# Interface edits in a minibinder against a Roadblock/LAMTOR2 domain protein

The target is a Roadblock/LAMTOR2 domain-containing protein from a Chloroflexota bacterium.

Target sequence: MAQTIAAQLDKTLNDFERNVPHVQATAVVSTDGLVIASRLPSDVEEDRIGAMGAAILSISTRSGRELERGEMVRVLIEGTEGYILIRSVGEYAILVALVEKEVRLGLLFYEAKKCIQLLREIL

Starting binder sequence: MKVTVKFKDKSGNDVVVPVTFIDGDDGDDDDDDDDFLMILTADNFDDNFDFDEFYESLIRALRQ

Backbone model:
Amino acid sequence: MAQTIAAQLDKTLNDFERNVPHVQATAVVSTDGLVIASRLPSDVEEDRIGAMGAAILSISTRSGRELERGEMVRVLIEGTEGYILIRSVGEYAILVALVEKEVRLGLLFYEAKKCIQLLREIL
Amino acid sequence: MKVTVKFKDKSGNDVVVPVTFIDGDDGDDDDDDDDFLMILTADNFDDNFDFDEFYESLIRALRQ
Repeated sequence: MAQTIAAQLDKTLNDFERNVPHVQATAVVSTDGLVIASRLPSDVEEDRIGAMGAAILSISTRSGRELERGEMVRVLIEGTEGYILIRSVGEYAILVALVEKEVRLGLLFYEAKKCIQLLREIL
Repeated sequence: MKVTVKFKDKSGNDVVVPVTFIDGDDGDDDDDDDDFLMILTADNFDDNFDFDEFYESLIRALRQ
């Protein structure tokens, strides 16, 4: 039985969160900053996550092109409370993940790549 | 490669953002490492964070 696009996105984000301990929040955002799907705690503002993710990925992409260092498709923000992973999903979407400092970064990157491949199939 | 980006936020406060660029993808099956990872250290991206100043200061730091 086919599922709706929204249900497929939610399942994909849920599986990512289940496979990576210490994930606090996830979102799929358009490059324009519009949130397409999210699994956010109530204290996280959806519009702020969308706008921030789009702006930072745009800056990283421009930086890579300006310095002729290849295409920059991954950003990790390291803060005192944890990390924010921002990564492109195809040409027009972005995965944003908020994770605690205890996360295993290698596992996070590996599972995020799998998550993005599935997201591209849905979108 | 590591750079330290320094700029003023919109309130005039000094902001220091260490940025690291790491070449390649450590989990990729095809082993092609054209992708870059950008790591930045920052605690907030509130209304005072000036993304235009950050970008201009980042480019300046990278060209030194």

All structures and effects described here are computed predictions, and none rests on a binding measurement.

## Design 1

D26E/F45L: predicted binding holds steady versus the starting binder, which remains the current lead. Binder loop residue F45 lies against target M52, I56 and I77. Leucine keeps M52 and I77, loses I56 and adds a backbone-mediated hydrogen bond to target R48, while binder M1 gains target L67. Position 26 has no lasting contact with either side chain. The hydrophobic patch appears not to require an aromatic ring.

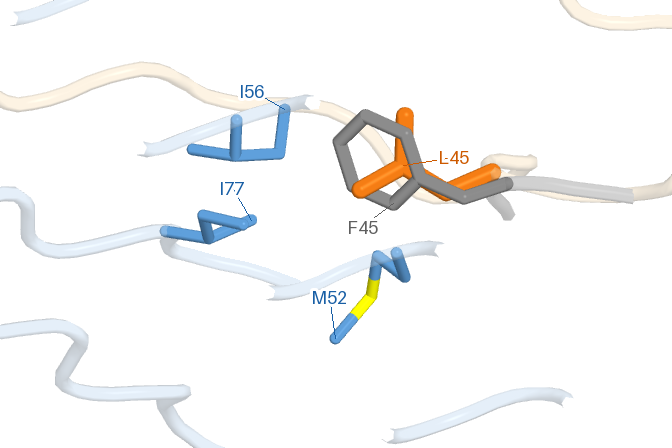
F45L beside target M52, I56 and I77, with the old side chain in gray, the new one in orange and target residues in blue. Here and below, any dashes link polar atoms that lie close in one sampled model; the text follows the consensus of the predictions, so the two can differ.

## Design 2

When D35L/F45Y is introduced into the current lead, predicted binding is weakened. The variant cannot be placed reliably on the target, so its contacts are unknown. Tyrosine may bring a poorly accommodated hydroxyl into the nonpolar patch that F45 covers, but the loss of binder loop residue D35, which rests against target V73, could also contribute.

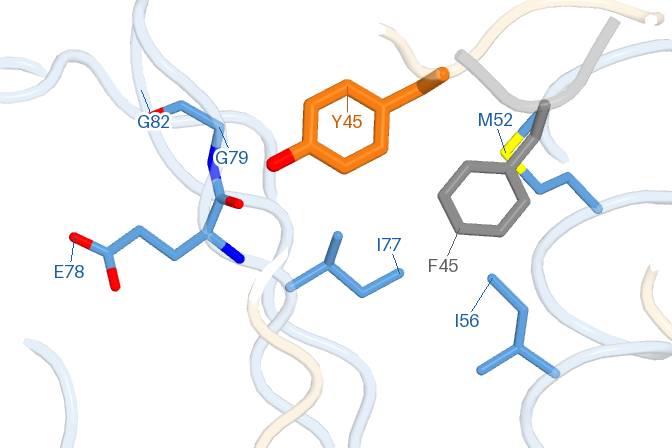
F45Y with target M52, I56, I77, E78, G79 and G82.

## Design 3

If we introduce F36W/L58A, we see looser predicted binding. The binding mode becomes uncertain. In the lead, binder loop residue F36 contacts target R69 and M72 and forms a backbone hydrogen bond with E71, while L58, in the binder helix, only grazes target S63. Tryptophan may crowd the target loop, or alanine may remove support for the helix.

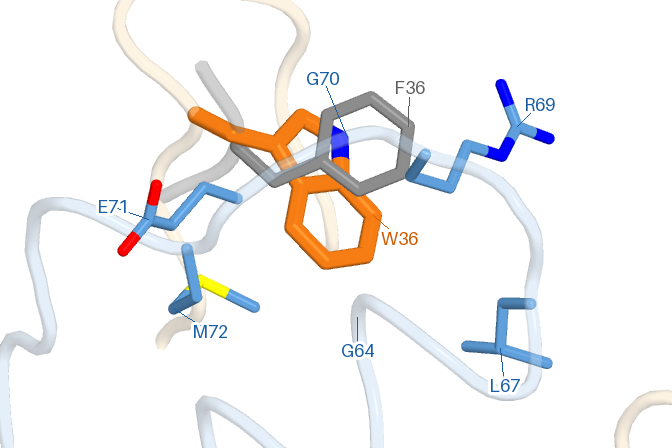
F36W with target L67, R69, E71 and M72.

## Design 4

M38R/A42L: predicted binding deteriorates versus the current lead. No dependable complex emerges. Both edits fall in the binder's third strand, which pairs with a target strand: M38 forms backbone hydrogen bonds with target R74 and L76, and A42 with E78. The M38 side chain lies against target S60 and M72, where a charged arginine may be hard to bury, although A42L could share the responsibility.

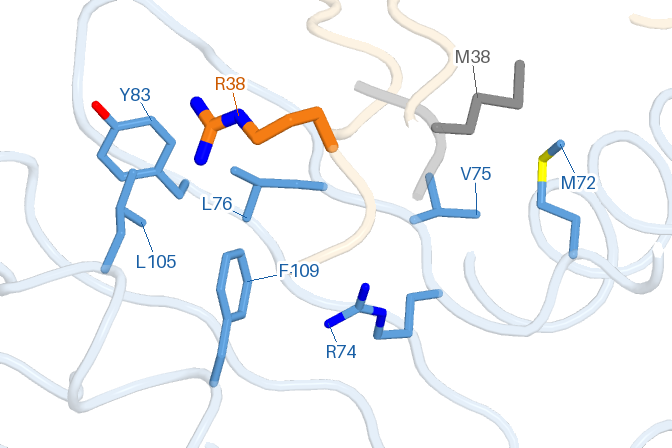
M38R, laid onto the earlier design's pose, with target M72, R74, V75, L76 and F109.

## Design 5

When D34N/M38F is introduced, binding is predicted to weaken. The binder's position is again poorly defined. Binder loop residue D34 has no persistent target contact, so suspicion falls more on M38F. Phenylalanine is hydrophobic like methionine, but its rigid ring may not fit beside target S60 and M72.

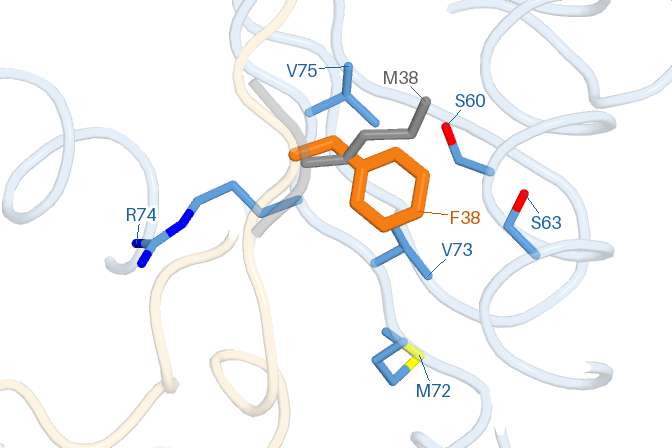
M38F with target S60, S63, M72 and V75.

## Design 6

With D26E/L58D, we see looser computed binding. The model offers no trustworthy arrangement of the chains. D26E was tolerated in design 1, which points toward L58D. Because binder L58 makes only marginal contact with target S63, and its replacement by alanine also accompanied a loss, it may serve mainly to hold the binder's helix against the rest of the fold.

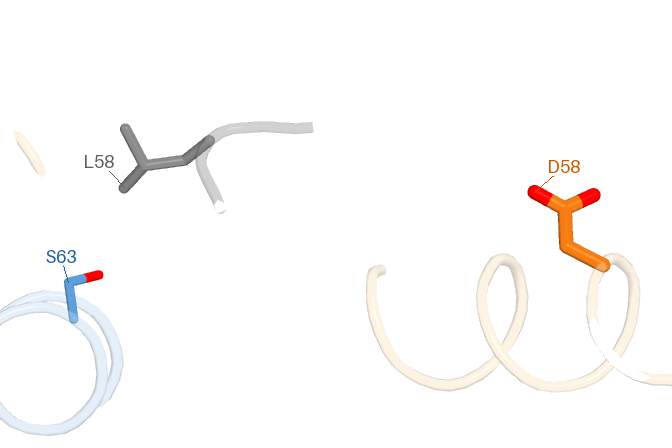
L58D, laid onto the earlier design's pose, with target S63.

## Design 7

M38Q/L62Q: modelled binding deteriorates versus the current lead. The new contacts cannot be assigned. Both edits put polar amides at nonpolar contacts, those of binder M38 with target M72 and of binder helix residue L62 with target L67. Glutamine resembles methionine in length, but burying it without hydrogen-bond partners is costly, and this may apply at either site.

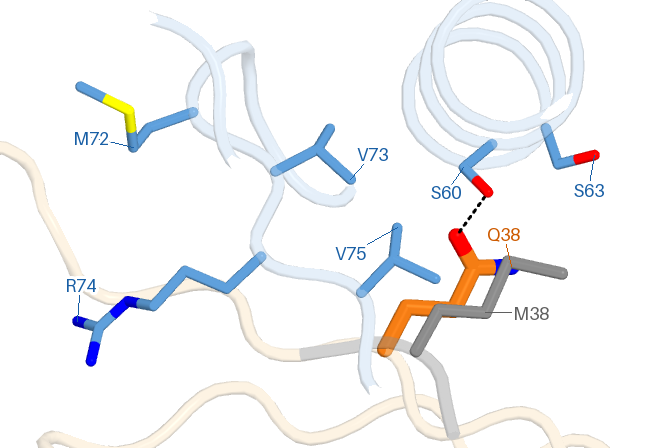
M38Q with target S60, S63, M72 and V75.

## Design 8

When D25Y/L37Y is introduced, predicted binding is left essentially unchanged, and the current lead is retained. Binder strand residue L37 touches target R74 and V75; tyrosine gives up V75 but both lies against R74 and hydrogen-bonds to it. Binder position 25 stays without a lasting contact. Elsewhere, binder M1, F21 and D26 reach target L67, S63 and F109, respectively, yet these additions bring no clear benefit.

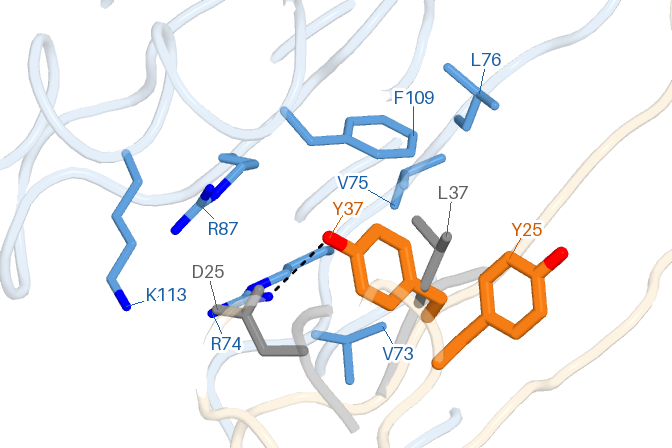
L37Y and D25Y with target R74, V75, R87, F109 and K113.

## Design 9

If we introduce D25W/L40Q, looser binding is predicted. The complex is too uncertain to interpret. Binder L40 sits in the paired strand, with backbone hydrogen bonds to target L76 and E78 and its side chain against I77. Since position 25 accepted an aromatic residue in design 8, the likelier cause is a polar glutamine at this hydrophobic contact.

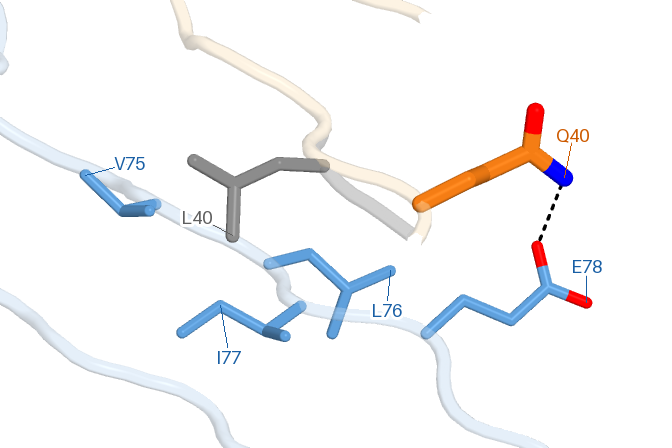
L40Q with target V75, L76, I77 and E78.

## Design 10

L37R/D46N: predicted binding deteriorates versus the current lead. No well-defined binding mode remains. Arginine at binder position 37 would put a positive charge beside target R74, where leucine and tyrosine are both accommodated. D46N removes a negative charge from a binder loop that brushes target R48. Either could worsen the electrostatic match.

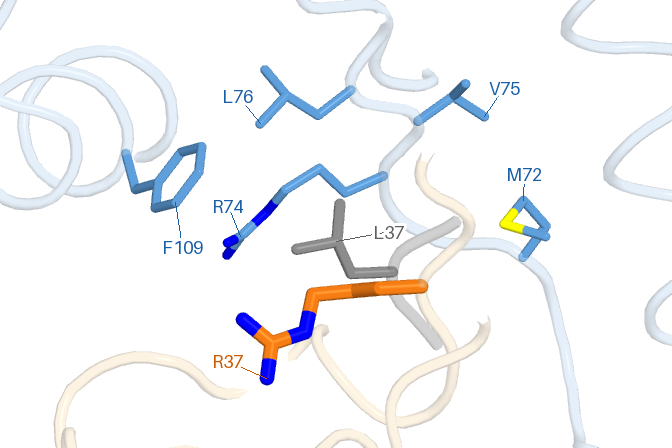
L37R with target M72, R74, V75, L76 and F109.

## Design 11

When F36Q/D43T is introduced, computed binding is left essentially unchanged, so neither edit is kept. Binder Q36 retains target M72 but loses R69, and its backbone hydrogen bond moves from target E71 to R74. In the binder loop after the paired strand, T43 skims target E78, whereas D43 skimmed G79 and T80. The ring at position 36 appears dispensable.

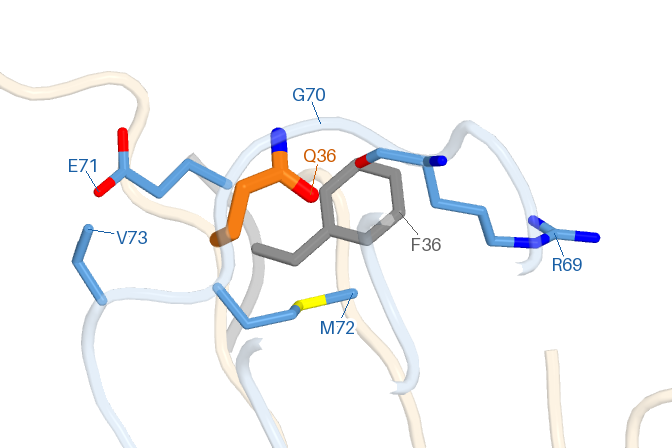
F36Q with target R69, G70, E71, M72 and V73.

## Design 12

With M38Y/T41R, we see looser predicted binding. The binder has no reliable placement. Binder strand residue T41 only just reaches target E78, and any attraction between the new arginine and that glutamate does not rescue the design. As with phenylalanine, a ring at position 38 may be too broad for the space by target S60 and M72.

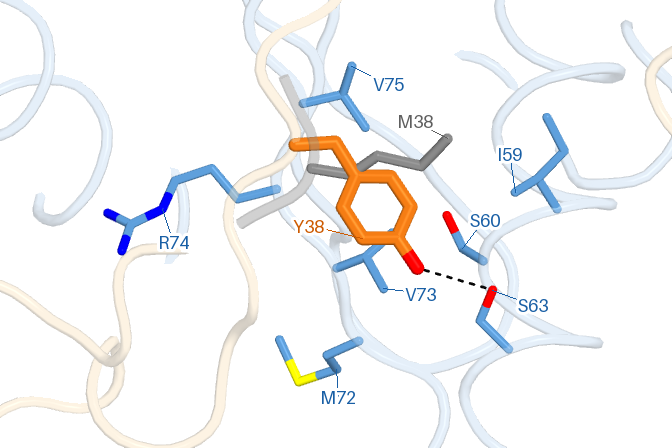
M38Y with target I59, S60, S63, M72 and V75.

## Design 13

M38I/F45W: modelled binding deteriorates versus the current lead. The resulting contacts are uncertain. Both edits preserve hydrophobicity but alter shape: isoleucine branches close to the binder backbone, and tryptophan may overfill the patch at target M52, I56 and I77. Every replacement of M38 accompanies a loss, suggesting a preference for a flexible, unbranched, nonpolar chain, although none is tested alone.

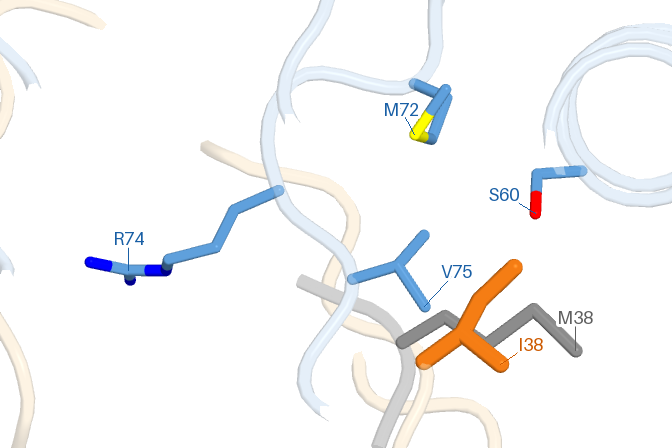
M38I with target S60, M72, R74 and V75.

## Design 14

When F36V/F51W is introduced, predicted binding is left essentially unchanged, and the current lead stands. Binder V36 keeps target R69, exchanges M72 for V73 and makes its backbone hydrogen bond to R74 instead of E71. In the binder helix, W51 preserves the contacts of F51 with target A55, I56 and I59 and adds I77.

Binder M1 gains target L67, M38 trades S60 for V75, and D47 forms a salt bridge with R48, but F45 loses M52 and I56. The gains and losses may roughly cancel.

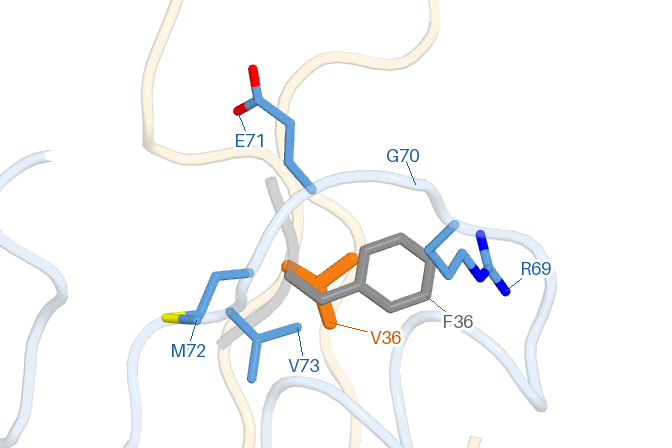
F36V with target R69, G70, E71, M72 and V73.

## Design 15

If we introduce F36G/L37M, we see much tighter predicted binding, and this design becomes the current lead. Binder G36 only skims target residues E71 to R74, giving up the close contacts and backbone hydrogen bond of phenylalanine. M37 keeps target R74 but not V75. Nearby, binder F21 gains target S63, M38 gains V75 and I39 gains E78.

The contacts at the edited positions do not explain so large a gain. Glycine's backbone freedom may let the adjoining strand settle better, which would fit the lack of benefit from tryptophan, glutamine and valine here, but its effect cannot be separated from that of L37M.

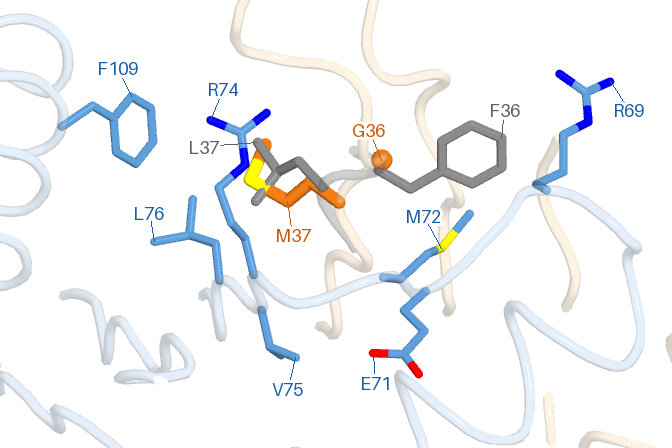
F36G and L37M with target R69, E71, M72, R74, V75 and F109.

## Design 16

I22L/F51Y: predicted binding improves over the current lead, and both edits are carried forward. Position 22, in the binder's second strand, remains in faint contact with target M72. Y51 covers the same target residues as F51 does in the preceding lead: M52, A55, I56 and I59. The new contacts arise elsewhere, between binder L40 and target I56 and V75, and between binder D43 and target G79. A small repacking may underlie the gain, which cannot be assigned to either edit.

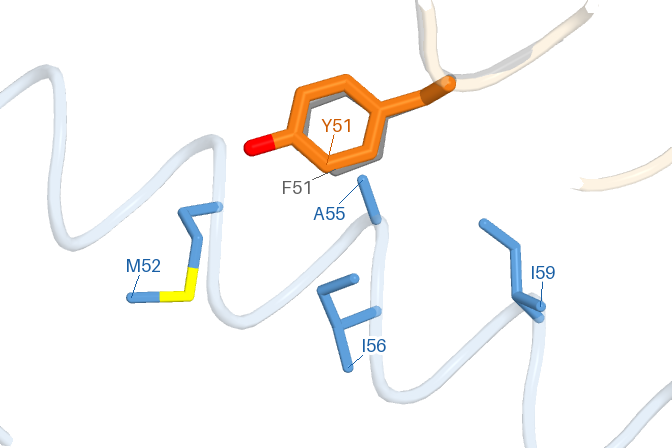
F51Y with target M52, A55, I56 and I59.

## Design 17

When D31V/F45I is introduced, predicted binding is left essentially unchanged, and design 16 remains the current lead. Binder loop position 31 stays at the fringe of target K113. Like leucine in design 1, isoleucine at position 45 holds target M52 and I77 but loses I56, again suggesting that a medium-sized hydrophobic side chain suffices.

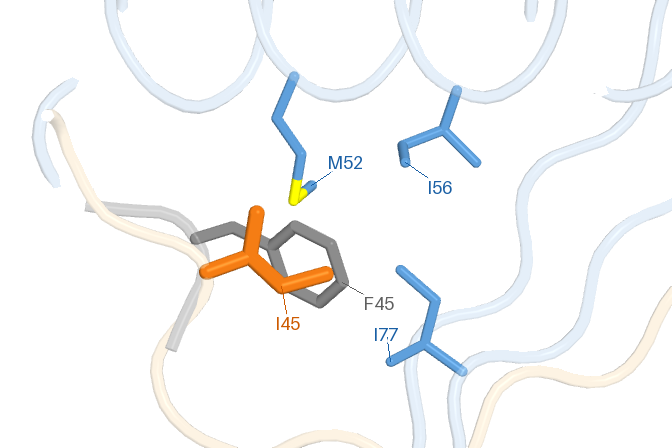
F45I with target M52, I56 and I77.

## Design 18

With A42I/L62A, we see tighter predicted binding, and this design becomes the current lead. Binder I42 keeps the backbone hydrogen bond to target E78 and adds side-chain contact with I77, while A62 still reaches target L67. Binder F21 gains target R69, Y55 gains S63 and T41 hydrogen-bonds to E78. In exchange, M1 loses L67, and D43 loses G79 and a hydrogen bond to the T80 backbone.

Isoleucine suits a strand and may extend the hydrophobic contact, though L62A could contribute too. The loss with leucine at position 42 in design 4 is confounded by M38R.

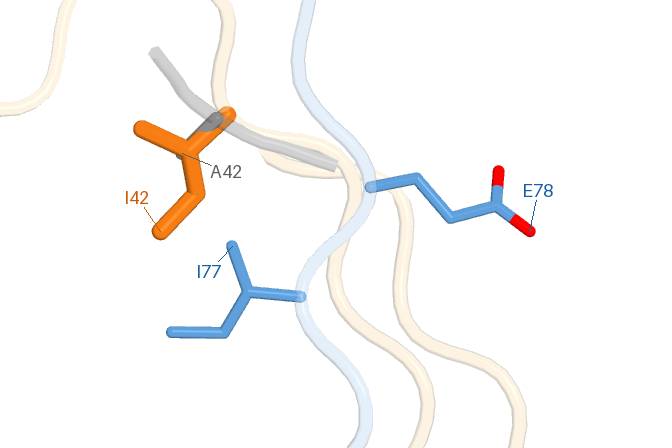
A42I with target I77 and E78.

## Final design and target preferences

Design 18 is the best overall. It carries I22L/F36G/L37M/A42I/F51Y/L62A, has a confidently modelled interface and is predicted to bind far better than the starting binder.

Final binder sequence: MKVTVKFKDKSGNDVVVPVTFLDGDDGDDDDDDDDGMMILTIDNFDDNFDYDEFYESLIRAARQ

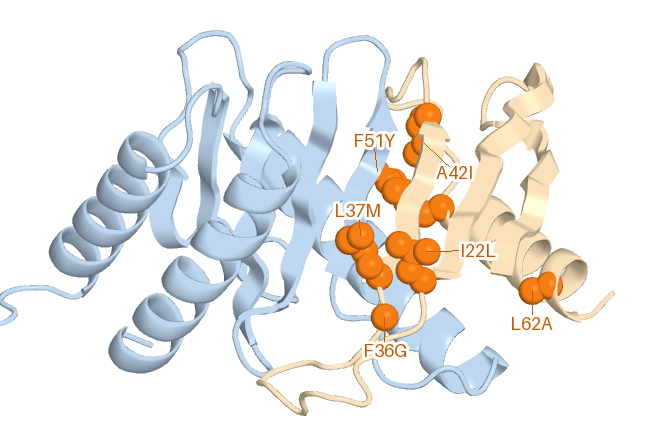
The final complex, with the target in pale blue, the binder in pale orange and side chains that differ from the start as orange spheres.

The predictions favor a binder strand whose backbone pairs with target R74, L76 and E78 through positions 38, 40 and 42. Its side chains there are best nonpolar: methionine at 38 beside target S60, leucine at 40 against I56, V75 and I77, and isoleucine at 42 against I77. Glycine at 36 with methionine at 37, which meets target R74 and F109, gives the largest predicted gain.

The neighboring target helix favors hydrophobic cover. Binder position 45 accepts phenylalanine, leucine or isoleucine near target M52 and I77, and aromatic residues at 51, 54 and 55 surround target I59. Binder F21, I59 and A62 meet target L67. Around this core, the final model places complementary charges, pairing binder D23 with target R69, D31 with K113, D32 with R87, D33 with R74 and R87, D47 with R48, and R63 with E66. These salt bridges are not tested individually.

With the caveat that all edits come in pairs, the predictions argue against replacing binder M38 or L58, and against glutamine at 40, arginine at 37, tryptophan at 36, and tyrosine or tryptophan at 45.